# A nanobody against the bulb-type lectin domain of BS29-2

Our target was the bulb-type lectin domain of S-locus-specific glycoprotein BS29-2, from Brassica oleracea var. alboglabra.

Target sequence: TLSSIESLKISNSRTLVSPGNVLELGFFRTPSSSRWYLGMWYKKLSERTYVWVANRDNPLSCSIGTLKISNMNLVLLDHSNKSLWSTNHTRGNERSPVVAELLANGNFVLRDSNKNDRSGFLW

Starting nanobody, numbered sequentially rather than by an antibody scheme: QLQLVESGGGLVQAGGSMRLSCAASGSGSTIVAGWHRQAPGKQRELVAAIINGKKFEDDSVKGRFTISRDNTKNTVYLQMNSLKVEDTAVYYCARLGPPGPFKFYWGQGTQVTVSS

The predicted pose of the binder on its target:
């Protein structure tokens, strides 16, 4: 899980891995350019092929990028703190802690950390 | 909403063959389709996938299982040959569906039982 005080950054190479080591979510770049993306792939496959890309149409132009929770939403920020992608939801209680989780079924969700079922999903 | 229905499961003797089908109905084409399985007491695991036209197979089934897709019927298949008792599981098809770039849709599952 990714808590509200944590972040994924290109610089720390951190990823989220689903239960059972099936899916992995993290930053990657194209070999032929300095463009960076946040995406998801099957962890066991030797040739990394991305099943999902958050900022497909809005690449990071350099190796500085951050995925974090801000105002109860996931946001992907570039080097200028410009949001390139976000969940942009309005659900939930402002006082409830929020986590991002890559579920065993492959879904990447934002949920109330006090609720561990679908009733806690905010996005 | 994308709806997936698996079929083709059942009982088969070790060494035998079986073909699973996953028919999709609903909106849009997808570039990711896969078969997963869950044996009793274990977590669901990837068996085979088609991602952007390329086929991938888990090492445990490589050479024995083949994933394929018929776009005219919007159906994905898993051909299972040389079945082993350890292949016994509920098999689920999965697709990553539009318009949500990260939402997997799953079928109800079909039981495959391999007897010795």

Every structure and outcome here came from computation, and none from measurement.

## CDR1 and the surface around target V51

Bearing V32W in CDR1, our first candidate was predicted to bind less strongly than the starting design, which remained the incumbent. The binder's valine had rested against target V51, one small hydrophobic side chain against another. With tryptophan there, the nanobody could not be placed with confidence. The large ring may simply have lacked room.

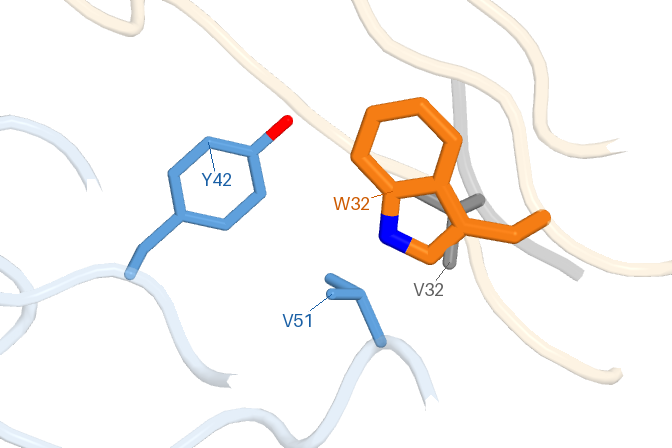
V32W beside target Y42 and V51, with the old side chain in gray, the new one in orange and target residues in blue. Here and below, any dashes link polar atoms that lie close in one sampled model; only those that persist from model to model count as bonds in the text.

With V32Y, A49K and F102Y in place, one change in each CDR, predicted binding was weaker than for the incumbent. Binder V32 had touched target V51, A49 had grazed target Y42, and F102 had lain against target W52 and W123. No reliable pose emerged afterward. Extra bulk and polarity may have suited these hydrophobic partners poorly, but we could not blame any single change.

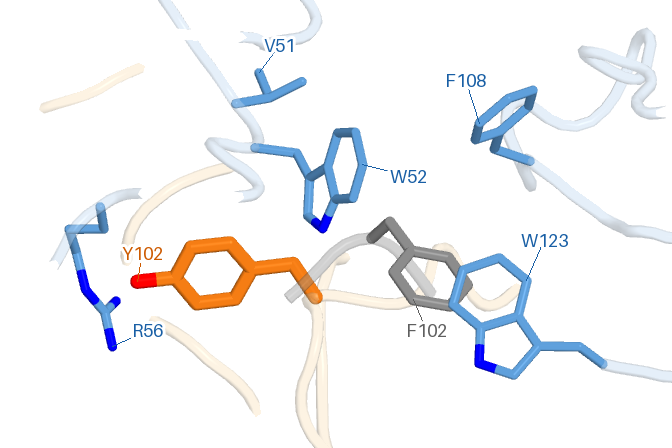
F102Y with target V51, W52, R56, F108 and W123.

## CDR3 near target W52

For P101I in CDR3, the predicted outcome was essentially no change in affinity. The proline had leaned on target W52 and hydrogen-bonded to it through the binder's backbone, whereas isoleucine found no lasting partner. Binder L96 also left target W52, but F102 picked up target L25 and M40, and V32 reached target Y42. The gains and losses may have cancelled, and the incumbent stayed.

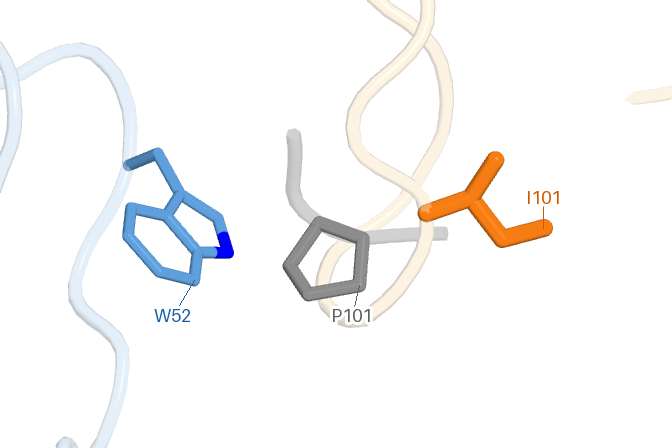
P101I beside target W52.

When we introduced P101R instead, what we saw was steady predicted binding, so this change was not kept either. Arginine only brushed target W52. The binder's framework H36 lost its hold on target Y42, while A49 settled against that ring, F56 traded target T49 for K44, and F102 gained target M40. Apparently the proline's own contacts were dispensable.

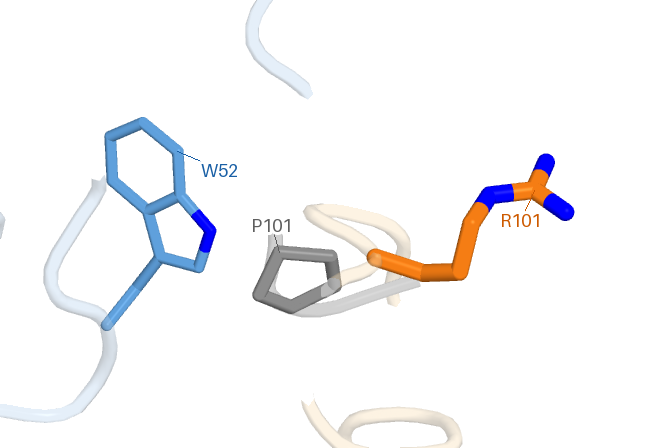
P101R beside target W52.

## CDR2 and the patch around target G106

Given K54H, P101N and F104T, the nanobody was expected to bind worse than the incumbent. In CDR2, K54 had formed a salt bridge with target E47. In CDR3, P101 had met target W52, and F104 had covered target G106 while its backbone bonded to target N107. The candidate had no trustworthy pose to inspect. Histidine is mostly neutral and threonine has no ring, so lost charge pairing and lost packing were both plausible causes.

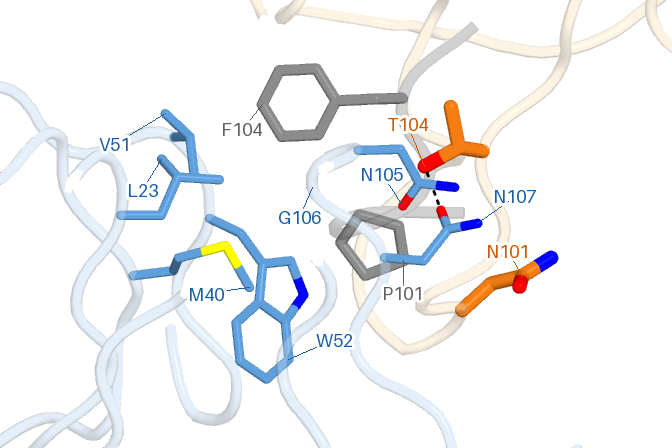
F104T and P101N with target L23, M40, V51, W52, G106 and N107.

Judged against the incumbent, the candidate with K54Y, P101S and F104N had a looser predicted hold on the target. Again the binder gave up both the charge facing target E47 and the ring over target G106, and again its placement was uncertain. Since position 101 had tolerated other residues, suspicion fell on 54 and 104, though neither was isolated here.

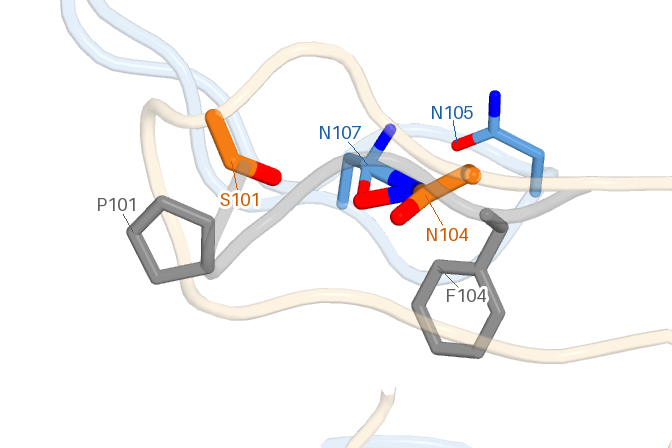
F104N and P101S near target N105 and N107, with the old binder laid onto the new pose.

Bearing F104W alone, the binder was predicted to bind more strongly, and it became the incumbent. Tryptophan preserved the contact with target G106 and the backbone bond to N107, while reaching out to target L23 and Y42. It also hydrogen-bonded to the backbone of target G106, something an indole NH can do and a phenyl ring cannot. Nearby, binder F102 gained target M40 and L96 lost target W52. The broader ring and its added bond probably explained the improvement.

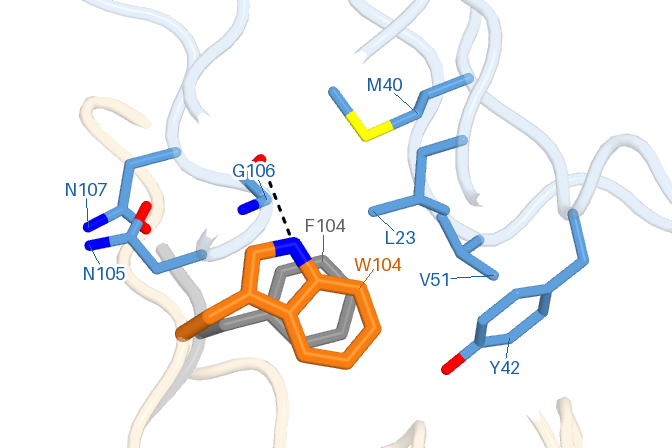
F104W among target L23, M40, Y42, V51, G106 and N107.

With I51Y, F56K and W104S in place, modelled binding was weaker than for this new incumbent. The pose shifted. In CDR2, I51 had nestled against target Y42, T49 and V51, but tyrosine merely skimmed target T49 and Y50. Binder K56 kept the phenylalanine's contacts with target L45 and E47 and formed a salt bridge to the latter, but lost T49. Binder S104 hydrogen-bonded to target N107 without any of the tryptophan's packing, and F102 came away from target M40 and W52. The new polar bonds, even with fresh packing from binder A49 and L96, seemed insufficient to repay those losses.

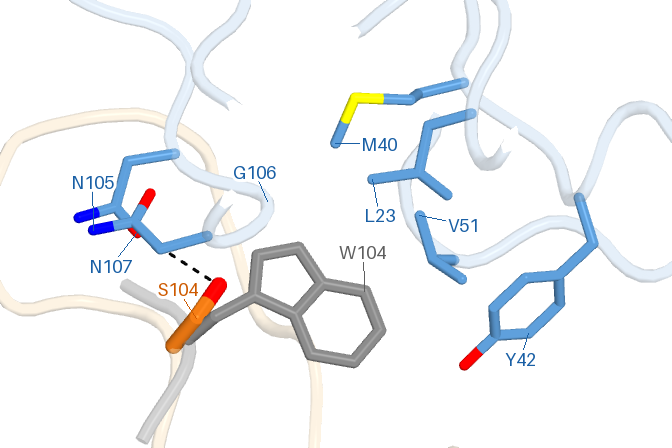
W104S among target L23, M40, Y42, V51, G106 and N107.

## The CDR3 loop and target F108 and W123

For P101R, now on the F104W background, the prediction was no real change in affinity, and proline stayed. In this incumbent the proline had no persistent target contact, and arginine only grazed target W123. Binder P99 gained a contact with target R56, to no evident benefit. Once more, position 101 looked permissive.

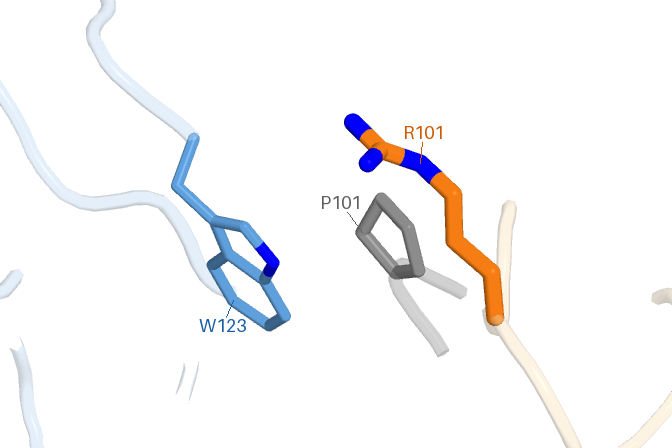
P101R beside target W123.

When we introduced F102P, one residue along, what we saw was far tighter predicted binding, and the change joined F104W in the incumbent. Phenylalanine had touched target M40, W52, N107 and F108. Proline kept M40, W52 and F108 and exchanged N107 for W123, while the backbone of binder G100 gained a hydrogen bond to target W52. Elsewhere, binder A49 replaced H36 in packing against target Y42, and W104 stopped packing against target N107.

How could a smaller residue do so much? Proline offers a compact hydrophobic ring and restricts the backbone, so it may have held the loop in a shape that fitted this aromatic patch. The contacts alone did not explain the size of the gain.

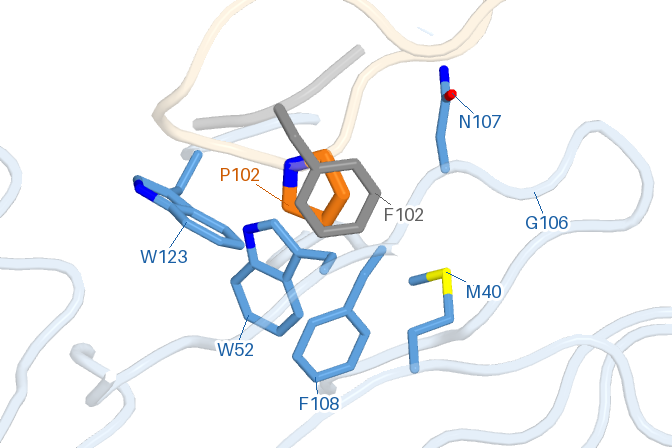
F102P among target M40, W52, G106, N107, F108 and W123.

Given N52R, G100D and K103R, the nanobody was expected to bind slightly better, and all three changes were carried forward. In CDR2, binder N52 had lacked a stable partner, whereas arginine reached the backbone of target Y50 with a hydrogen bond. Binder D100 bonded to target W52, replacing the glycine's backbone bond. Binder K103 had sat near the like charge of target R118, while R103 lay along target N107 and bonded to the backbones of target F108 and W123. Arginine's several donors suit exposed carbonyls, but the small gain belonged to the three changes together. It came with lost packing between binder A49 and target Y42, and between binder P102 and target F108.

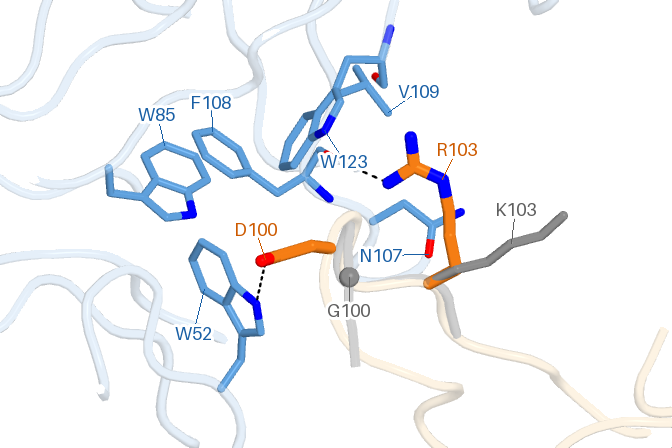
K103R and G100D with target W52, W85, N107, F108, V109 and W123.

Judged against that incumbent, the P98S candidate's predicted hold was neither firmer nor looser, and it was set aside. Neither residue at this CDR3 position engaged the target consistently. The hydrogen bond to target W52 passed from binder D100 to the backbone of P99, and binder H36 regained packing against target Y42, suggesting a minor rearrangement at little cost.

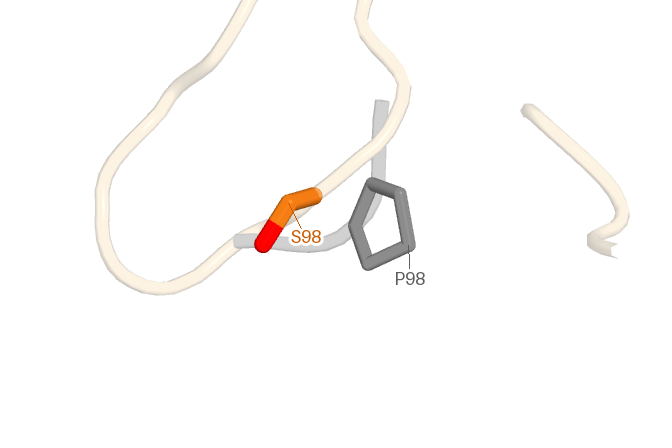
P98S, with no target residue close enough to be drawn.

## Binder positions 103 and 104, beside target N107

Bearing W104F, the binder was predicted to bind with about the same strength, so tryptophan remained. Phenylalanine kept target L23 and G106 and the backbone bond to N107, but gave up target Y42 and the hydrogen bond to G106. Binder P102 regained target F108, while D100 lost its bond to target W52. The tryptophan's earlier advantage thus seemed to depend on context, and in the remodelled loop either ring served.

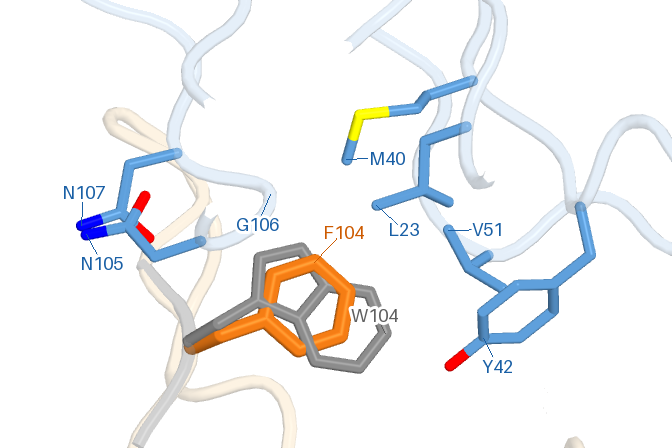
W104F among target L23, M40, Y42, V51, G106 and N107.

With W104L in place, computed binding was far weaker than for the incumbent. Leucine still touched target G106 and kept the backbone bond to N107, but it reached neither target L23 nor Y42 and made no hydrogen bond to G106. Binder L96 also lost target V51, and new contacts from binder H36 and R52 did not rescue the candidate. Phenylalanine had just managed without Y42 or that hydrogen bond, so the likelier deficit was a flat aromatic face spanning target G106 and L23.

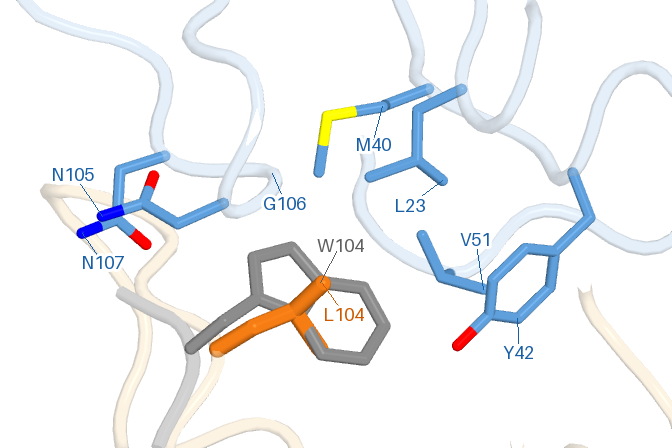
W104L among target L23, M40, Y42, V51, G106 and N107.

For P101Y, R103N and W104L together, the predicted outcome was a large loss of affinity relative to the incumbent. Tyrosine rested on target W123, as proline had. Asparagine only brushed target N107 and F108, without the arginine's bonds to the target backbone, and leucine again missed target L23 and Y42. Among other shifts, binder P102 gained a backbone bond with target F108. Because W104L had been so costly alone, we learned little about its companions.

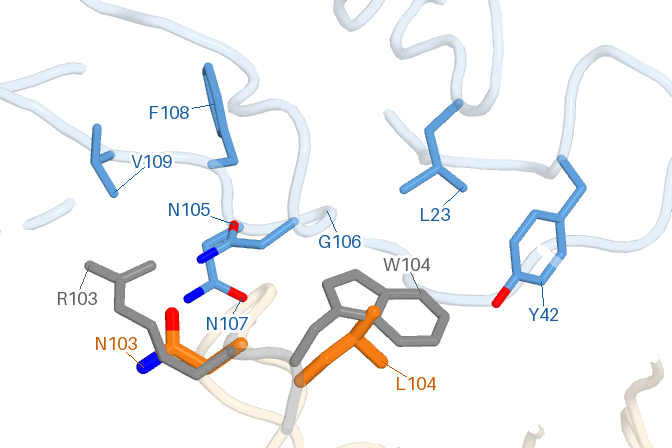
W104L and R103N with target L23, Y42, G106, N107, F108 and V109.

When we introduced R52N, R103P and W104F, what we saw was far looser predicted binding, and the incumbent stood. Binder N52 no longer bonded to target Y50, and P103 scarcely met target N107, losing the bonds to target F108 and W123. Binder F104 made the same contacts as when introduced alone, but P102 slipped from target M40 and W123. Since W104F alone had been neutral, replacing one or both arginines was the likely cause. Proline at 103 could donate no hydrogen bond and may also have distorted the loop.

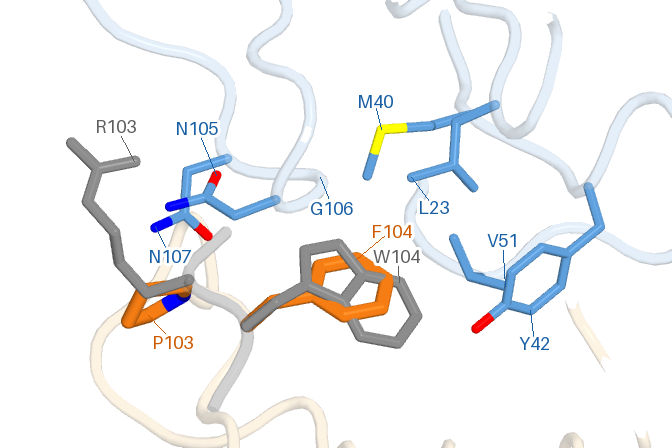
W104F and R103P with target L23, M40, Y42, V51, G106 and N107.

## The whole interface

The best design carried N52R, G100D, F102P, K103R and F104W. It was predicted to bind far better than the start, with a confidently modelled interface.

Final sequence: QLQLVESGGGLVQAGGSMRLSCAASGSGSTIVAGWHRQAPGKQRELVAAIIRGKKFEDDSVKGRFTISRDNTKNTVYLQMNSLKVEDTAVYYCARLGPPDPPRWYWGQGTQVTVSS

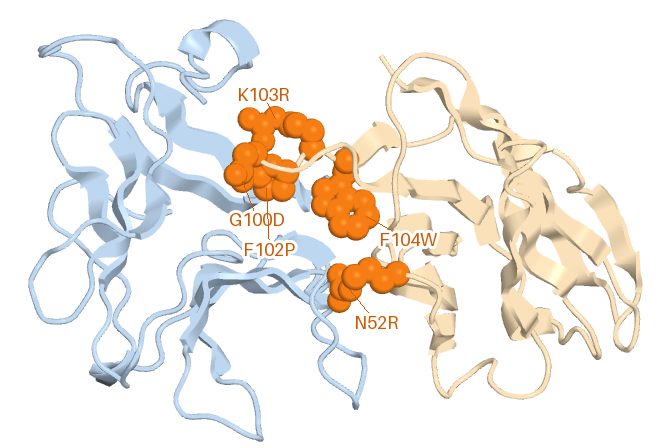
The final complex, with the target in pale blue, the binder in pale orange and the side chains that differ from the start as orange spheres.

So what did this target want? The predictions favored a CDR3 with proline at 102 against target M40, W52 and W123, and an aromatic ring at 104, tryptophan or in the final loop phenylalanine, over target L23 and G106. More tentatively, they favored arginines at binder 52 and 103 bonding to the target's backbone, although these were only ever changed alongside other residues. Around that core, the best model retained hydrophobic binder V32, L46, I51, F56 and L96 against the target surface formed by Y42, L45, T49 and V51, with binder K54 paired to target E47 and binder W106 on target N105.

Binder positions 98 and 101 tolerated the single changes tried. The predictions argued against tryptophan at 32 and leucine at 104, and against combinations that removed the ring at 104 or both arginines. Proline was favored at 102, but that gave no reason to expect the same benefit next door at 103.